User: The target is a DUF370 domain-containing protein from Amygdalobacter: MYIDIGGNIWIEHKKIVAVFDLDSITEAAKNKSGQFLHYAAENARLIPAEPESLPLSLVLTVRAAYLSPYNSRKLIERMRRS
The starting antibody Fv, numbered sequentially along each chain, is: VH: QVQLQESGPGLVKPSQTLSLTCSFSGFSFNRKRMRVGWIRQPSGKGLEWLAHIYYNDDKDYNPSLKSRLTISKDTSKNQVSLKITSVTAADTAVYFCARDFLFGYSRIDWGQGTLVTVSS VL: DIQMTQSTSSLSASVGDRVTITCRASQDVGYLLSWYQQKPGKAVKLLIYYYNYLKSGVPSRFSGSGSGTDYTLTISSLQQEDFATYFCLQYFDDPLTFGQGTKLEIK

Modelled complex:
């Protein structure tokens, strides 16, 4: 079962390790969220699914971390129904 | 279309306060990660970040300048303002307004810049 | 803070030359690096973002490469209008930091 994460990129559900919500981050939380994104970028290639769009979520796989224009709640709901 | 326009006094005398205004169009200040900030460039030198202000009125200042900087916004006018107190010749620069997003990963929108000269 | 270094402050080349401009970060920036062009009296112009994505409307003679801490802007065949200062920007981590610029002079 494949999940659409934007930019005509489809990820097999079982390969998704985590979905991180970017849209709710505030300046006050930026250091903790930044450490996570930094770690993800160093251990997996950070790939914008839609390079011209503001990313709303990060979809982590073992091979790459995808910046998705879809919000994390929408992606999680798609994953539960697939 | 996103547009940002800086306005400032052009000439400021030493020890006075420099006031800058950024007027923007093509977006509203309505996203949590959205921030508008100021970057300056002295003649023949590199760019220096000064401050950001966020949607929720959180502020972030360059630590080396923080005691002299005040950033504020007026969302009803689509404006962000910067004040720099006690100016010297070292504050002579082109000042740019810019909009980006915290963890925005490719989206910085720049104004055209406005020259401010600090001189007697 | 992540420091960005452009080791060459000024570079001379002729029309038609292949030119490279380098940028080094003090730590891994995860491809989150942009290249800008600045001409005297003009606004800054985004050329490349996410290390190698060409901004819409930018000539294809511009390209980006690199990884980790080392990034390169390449102009494959220099044109007369490419006289400008070029600088990199990292946006991996706050504060946003810039290279000091490389002035490209055309002989």
């Amino acid at each position: 079962m494949y999940i659409d994460i934007g930019g005509n990129i489809w990820i097999e559900h079982k390969k998704i390790v985590a979905v991180f919500d970017l849209d709710s981050i505030t300046e006050a939380a930026k250091n903790k969220s930044g450490q996570f994104l930094h770690y993800a970028a160093e251990n997996a290639r950070l790939i914008p699914a839609e390079p011209e769009s503001l990313p709303l979520s990060l979809v982590l796989t073992v091979r790459a971390a995808y910046l998705s224009p879809y919000n994390s709640r929408k992606l999680i709901e798609r994953m539960r129904r697939s | 279309q996103v547009q940002l326009q800086e306005s400032g006094p052009g000439l400021v005398k030493p020890s006075q306060t420099l006031s800058l205004t950024c007027s923007f169009s093509g977006f509203s200040f309505n996203r949590k990660r959205m921030r508008v900030g100021w970057i300056r460039q002295p003649s023949g030198k590199g760019l220096e970040w000064l401050a950001h202000i966020y949607y929720n009125d959180d502020k972030d200042y360059n630590p080396s300048l923080k005691s002299r900087l005040t950033i504020s916004k007026d969302t009803s006018k689509n404006q962000v303002s910067l004040k720099i107190t006690s100016v010297t010749a070292a504050d002579t620069a082109v000042y740019f307004c810019a909009r980006d997003f915290l963890f925005g990963y490719s989206r910085i929108d720049w104004g055209q810049g406005t020259l401010v000269t600090v001189s007697s | 803070d992540i420091q960005m270094t452009q080791s060459t402050s000024s570079l001379s080349a002729s029309v038609g030359d292949r030119v490279t401009i380098t940028c080094r970060a003090s730590q891994d920036v995860g491809y989150l690096l942009s290249w800008y062009q600045q001409k005297p009296g003009k606004a800054v112009k985004l050329l490349i973002y996410y290390y190698n994505y060409l901004k819409s409307g930018v000539p294809s003679r511009f390209s980006g490469s690199g990884s980790g801490t080392d990034y390169t802007l390449t102009i494959s065949s220099l044109q007369q209008e490419d006289f400008a200062t070029y600088f990199c920007l990292q946006y991996f981590d706050d504060p946003l930091t810039f290279g000091q610029g490389t002035k490209l002079e055309i002989k």

Reply: All structures and binding changes here are computed predictions, not lab measurements.

User: VH Leu102 packs against target Ile25 and Lys30, while VL Asp28 grazes target His38 and Glu42. Does VH L102E with VL D28N improve binding?

Reply: No, predicted binding is on a par, so the start remains the running best. The pose shifts, Glu102 rests on target Thr26, and Asn28 has no steady contact. A new salt bridge from VH Lys32 to target Glu27 may offset the lost packing.

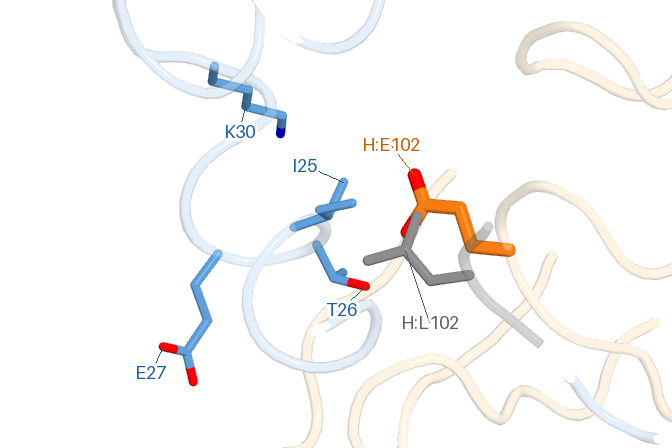
VH L102E near target Ile25, Thr26 and Lys30, with the old side chain gray, the new orange and the target blue. Dashes in these pictures mark polar contacts in a single prediction; the description keeps to bonds found in a majority of the models.

User: VH Asp60 pairs with target Lys30 but lies near the like-charged Glu27. VH Gly104 and VL Gly30 only brush the target. Is VH D60G/G104A with VL G30V worse at binding?

Reply: No, they're predicted to be comparable, so nothing is kept. Ala104 adds little, and Val30 reaches target His38. Gly60 sheds both an attraction and a repulsion, which may cancel.

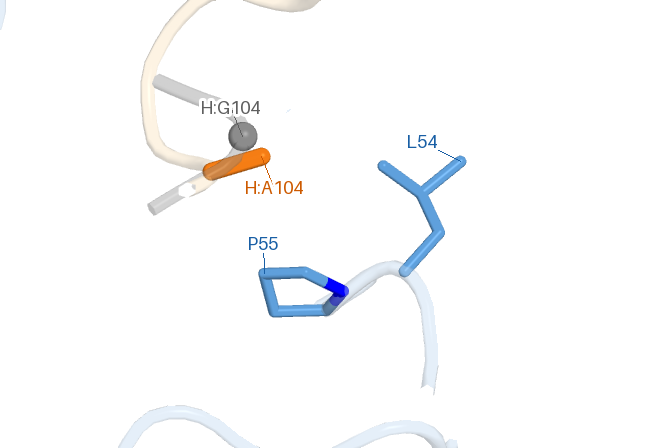
VH G104A beside target Leu54 and Pro55.

User: VH Arg33 hydrogen-bonds to the backbone of target Leu22 and Pro55, and VH Arg107 to that of target Glu52. Does VH R33H/R107K make the association less stable?

Reply: No, modelled stability is about the same, and the start stays. Lys107 only skims Glu52, but His33 keeps the Pro55 bond and bonds to target Asp23, plausibly covering for arginine.

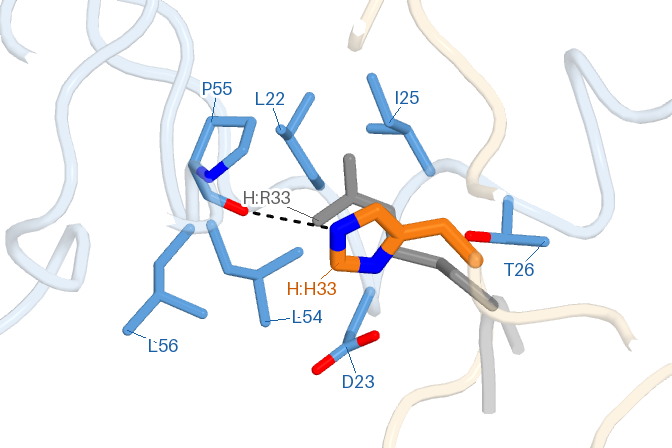
VH R33H near target Leu22, Asp23 and Pro55.

User: VH Phe103 lies against target Ile25, Lys30, Ser33, Gly34 and Leu37, and VL Tyr51 hydrogen-bonds to target Arg45. Would VH F103H with VL Y51K lose grip?

Reply: No, its predicted grip tightens, making it the running best. His103 packs on target Thr26 and bonds to Ser33's backbone, while Lys51 has no steady contact. VL Tyr31 also meets target Leu46. The contacts don't establish which mutation helps.

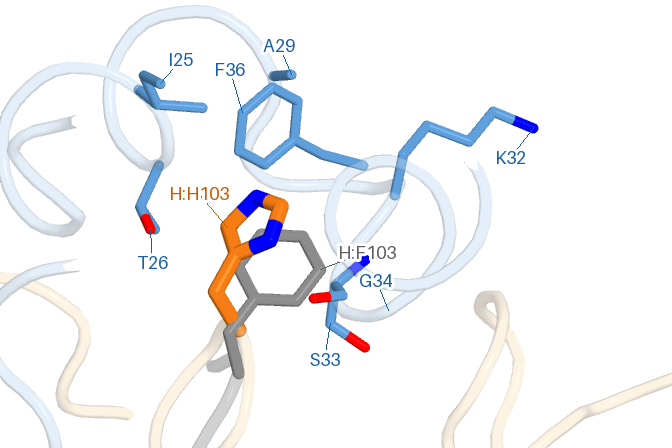
VH F103H near target Ile25, Thr26 and Ser33.

User: VH Leu102 and VL Asp94 now both graze target Ser33. Would the binder bind better or worse after VH L102S with VL D94P?

Reply: Neither, it should be similar, so neither is kept. Ser102 and Pro94 also touch only lightly, suggesting little is at stake at these positions in this pose.

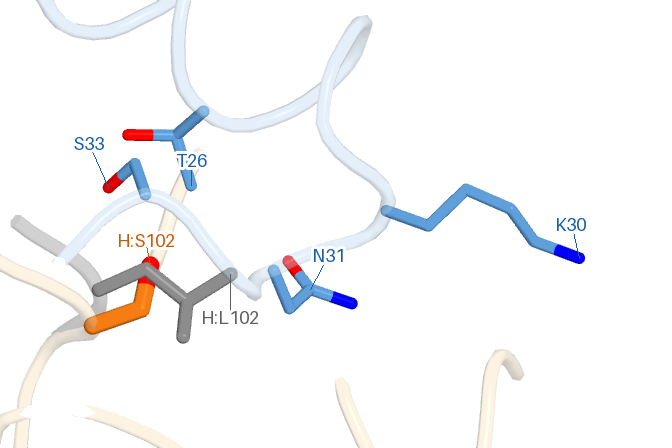
VH L102S near target Thr26 and Ser33.

User: Starting from His103's contacts with target Thr26 and Ser33, and Asp94's glancing one, can VH H103F with VL D94N out-bind the running best?

Reply: Yes, it's predicted to, and it takes over. Phe103 nestles among target Leu22, Ile25, Ser33, Phe36 and Leu37, a largely nonpolar patch, while Asn94 brushes target Asn31. Since both swap directions at 103 have accompanied gains, the partner mutations may matter.

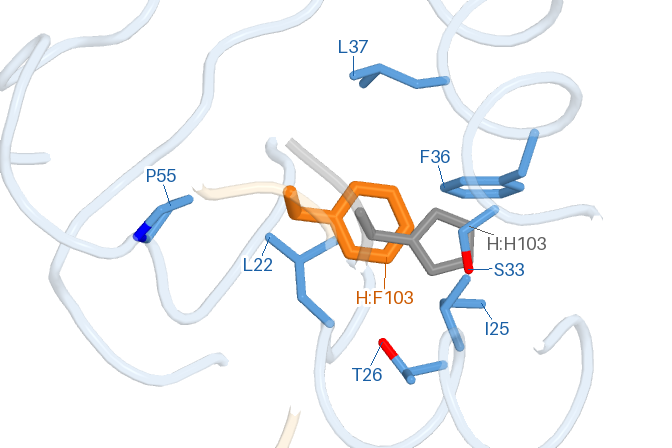
VH H103F among target Leu22, Ile25, Phe36 and Leu37.

User: VH Arg33 now forms a salt bridge with target Asp23, and Phe103 fills that patch. Does VH R33Y/F103M improve binding?

Reply: No, predicted binding declines sharply, and the pair is dropped. Tyr33 keeps the backbone bond to target Pro55 but loses the salt bridge, and Met103 misses target Phe36 and Leu37. Either loss could be responsible.

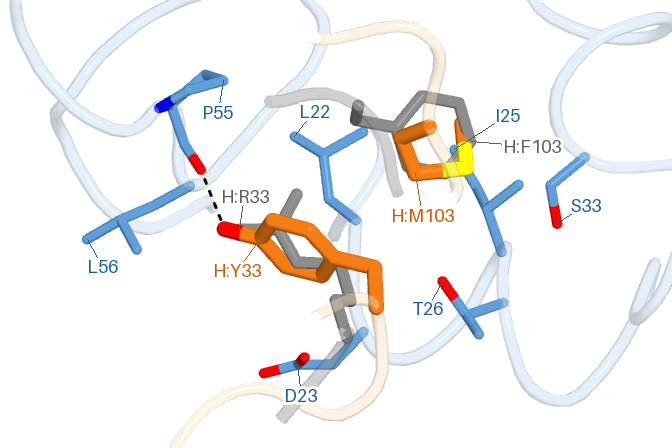
VH R33Y/F103M near target Asp23, Ile25 and Pro55.

User: VH Arg31 grazes target Leu54, and VH Phe101 packs against it. VL Tyr49, a framework residue, covers target Pro51 and Glu52 and bonds to Pro51's backbone. Is VH R31Q/F101T with VL Y49I worse at binding?

Reply: Yes, far worse in the prediction, so it's discarded. Thr101 still meets Leu54, but Gln31 and Ile49 have no steady contact. Isoleucine lacks tyrosine's reach and hydroxyl, making it a likely, though unisolated, cause.

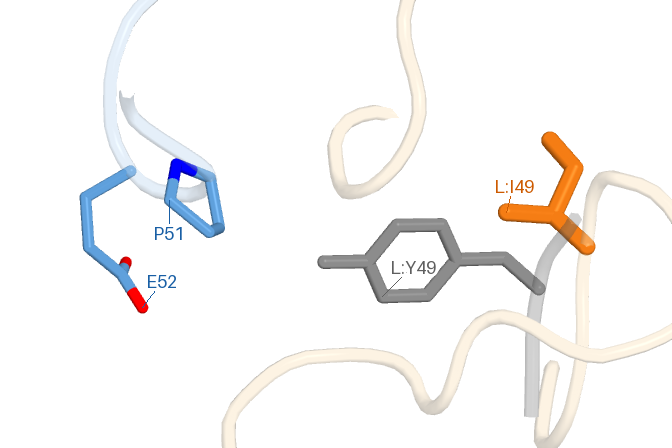
VL Y49I beside target Pro51 and Glu52.

User: VH Lys32 rests on target Asp23, Phe103 occupies its patch, and VL Asp28 brushes target His38. Does VH K32N/F103W with VL D28T make the association less stable?

Reply: Yes, modelled stability falls steeply, and the running best stands. Asn32 hardly touches the target, and Thr28 loses contact. Trp103 bonds to target Thr26 but leaves Ile25. Its bulk, or losing a positive charge near Asp23, may be the cost.

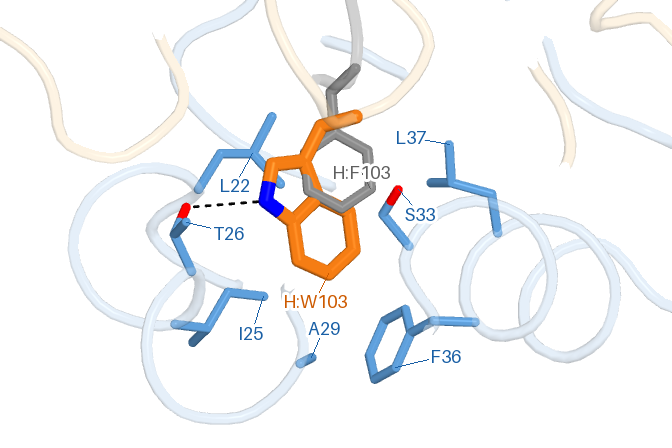
VH F103W among target Leu22, Ile25, Thr26 and Leu37.

User: VH Phe101 lies on target Leu54, and VL Ser56 hydrogen-bonds to target Glu52. Would VH F101M with VL S56N lose grip?

Reply: No, its predicted grip stays the same, so nothing carries forward. Met101 offers Leu54 another nonpolar surface, and Asn56 still bonds to Glu52 through its own backbone, which probably explains the tolerance.

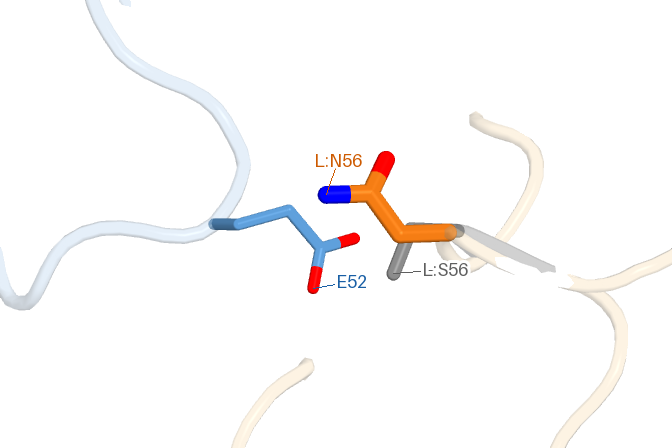
VL S56N beside target Glu52.

User: Phe103 sits in its patch, whereas VH Ile108 and VL Lys51 have no steady contact. Would the binder bind better or worse after VH F103H/I108V with VL K51E?

Reply: Better, by prediction, and this becomes the running best. Glu51 forms a salt bridge with target Arg45, His103 bonds to target Ser33 and packs on Leu37, and Val108 stays clear. Putting an acid opposite arginine is an appealing explanation, but the three mutations aren't separated.

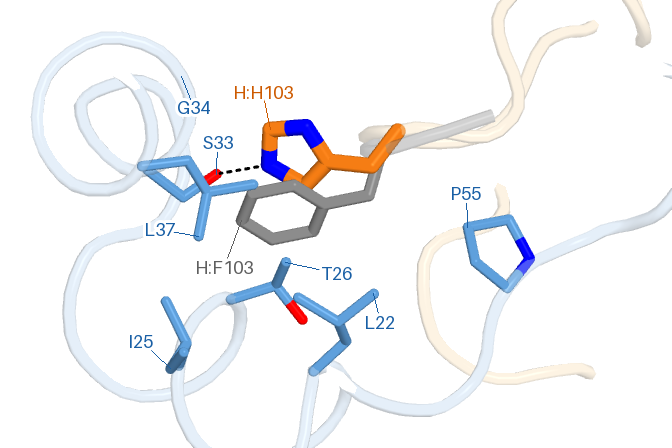
VH F103H near target Ser33 and Leu37.

User: VH Lys32 touches target Asp23, and VL Tyr49 hydrogen-bonds to both target Pro51 and Glu52. Can VH K32Y with VL Y49F out-bind the running best?

Reply: No, it's predicted to fall far short and is set aside. Tyr32 moves to target Glu27. Phe49 keeps the packing but loses both bonds, suggesting the hydroxyl matters, although losing Lys32 could also hurt.

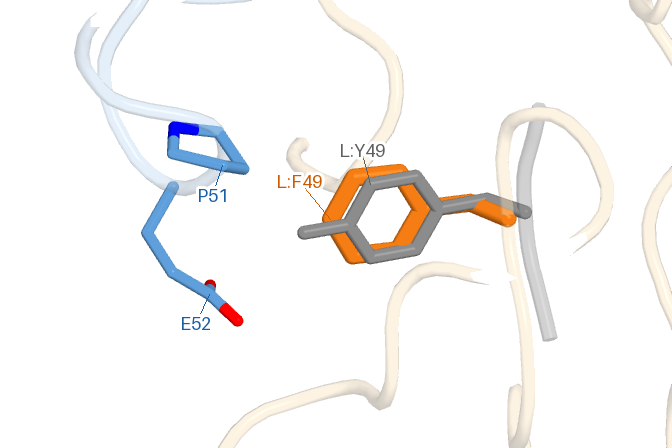
VL Y49F beside target Pro51 and Glu52.

User: VH Tyr55 skims target Glu27. VL Tyr50 covers target Arg45 and Leu46, and VL Tyr53 covers target Pro48 and Pro51. Does VH Y55N with VL Y50Q/Y53E improve binding?

Reply: No, computed binding declines heavily, so none is kept. Asn55 loses contact, Gln50 retains only a bond to Leu46's backbone, and Glu53 reaches only Pro48. Flat rings probably cover this proline-rich loop better than flexible polar side chains.

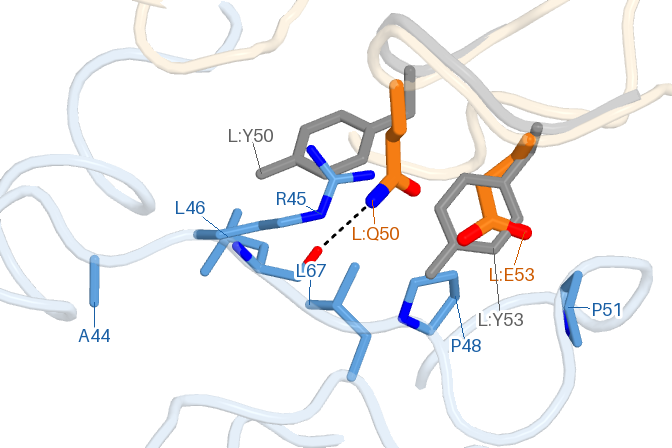
VL Y50Q/Y53E near target Arg45, Leu46, Pro48 and Pro51.

User: With Phe101 on target Leu54 and Tyr53 across both prolines, is VH F101M with VL Y53R worse at binding?

Reply: Yes, much worse as modelled, and it's dropped. Met101 still meets Leu54, but Arg53 loses target Pro51, and VL Tyr49's packing slips too. F101M appeared in a tie on an earlier background, so Y53R is the likelier cause.

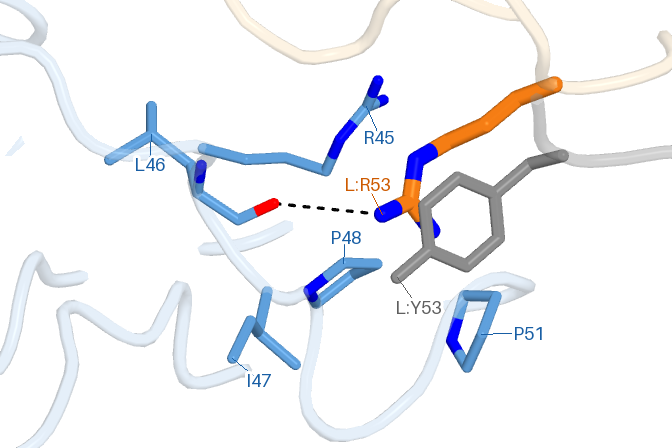
VL Y53R near target Pro48 and Pro51.

User: VL Asp28 now hydrogen-bonds to target His38, and Tyr49 holds target Pro51 and Glu52. Does VL D28R/Y49L make the association less stable?

Reply: Yes, predicted stability drops markedly, leaving the running best unchanged. The pose shifts, Arg28 only grazes His38, and Leu49 packs without hydrogen bonds. This again points to Tyr49's hydroxyl, though Asp28's bond disappears too.

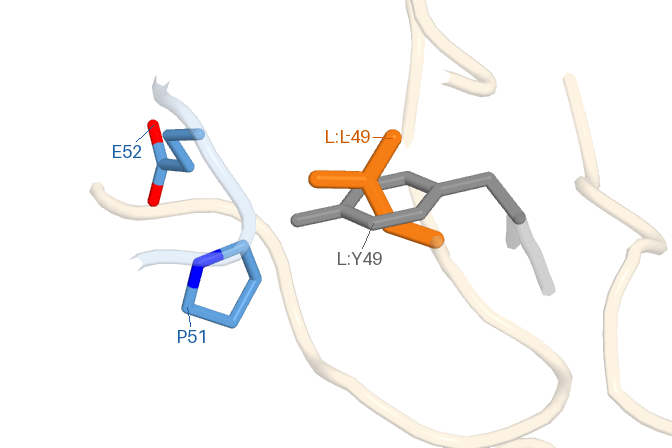
VL Y49L beside target Pro51 and Glu52.

User: VH Arg33 pairs with target Asp23, packs on Thr26 and Leu54 and bonds to Pro55's backbone. VH Tyr54 brushes target Asn31. Would VH R33S/Y54K lose grip?

Reply: Yes, its predicted grip loosens greatly, so it's discarded. Lys54 bonds to Asn31, but Ser33 touches only Thr26. Serine is probably too short to link Asp23 and Pro55, even though VH Arg31 picks up the salt bridge.

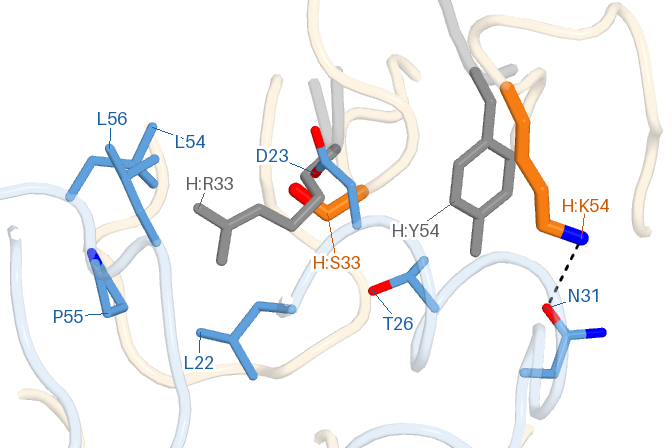
VH R33S/Y54K near target Asp23, Thr26, Asn31 and Pro55.

User: Which design is best overall, and what does this target want?

Reply: The best carries VH F103H/I108V and VL Y51E/D94N, and its predicted binding is far better than the start's, with a confidently modelled interface: VH: QVQLQESGPGLVKPSQTLSLTCSFSGFSFNRKRMRVGWIRQPSGKGLEWLAHIYYNDDKDYNPSLKSRLTISKDTSKNQVSLKITSVTAADTAVYFCARDFLHGYSRVDWGQGTLVTVSS VL: DIQMTQSTSSLSASVGDRVTITCRASQDVGYLLSWYQQKPGKAVKLLIYYENYLKSGVPSRFSGSGSGTDYTLTISSLQQEDFATYFCLQYFDNPLTFGQGTKLEIK

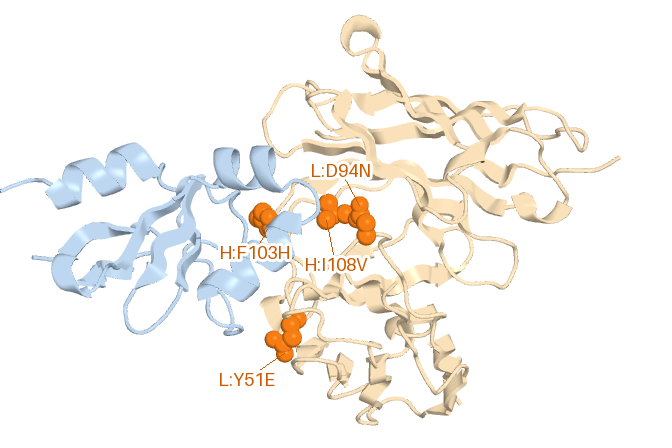
The final complex, with the target pale blue, the binder pale orange and changed side chains as orange spheres.

The predictions favor tyrosines at VL 49, 50 and 53 along the target's Arg45 to Glu52 loop, with Tyr49's hydroxyl free to bond, and an acid at VL 51 facing target Arg45. At VH 33 they favor a donor that bonds to both target Asp23 and Pro55: arginine, or histidine in the starting background. VH Lys32 beside Asp23 also looks worth keeping. VH 103 suits histidine or phenylalanine against target Ser33 and Leu37, while VH 102 seems forgiving.

They disfavor stripping those VL tyrosines, serine or tyrosine at VH 33, and methionine or tryptophan at VH 103. Every variant combines mutations, so each single-position preference remains an inference.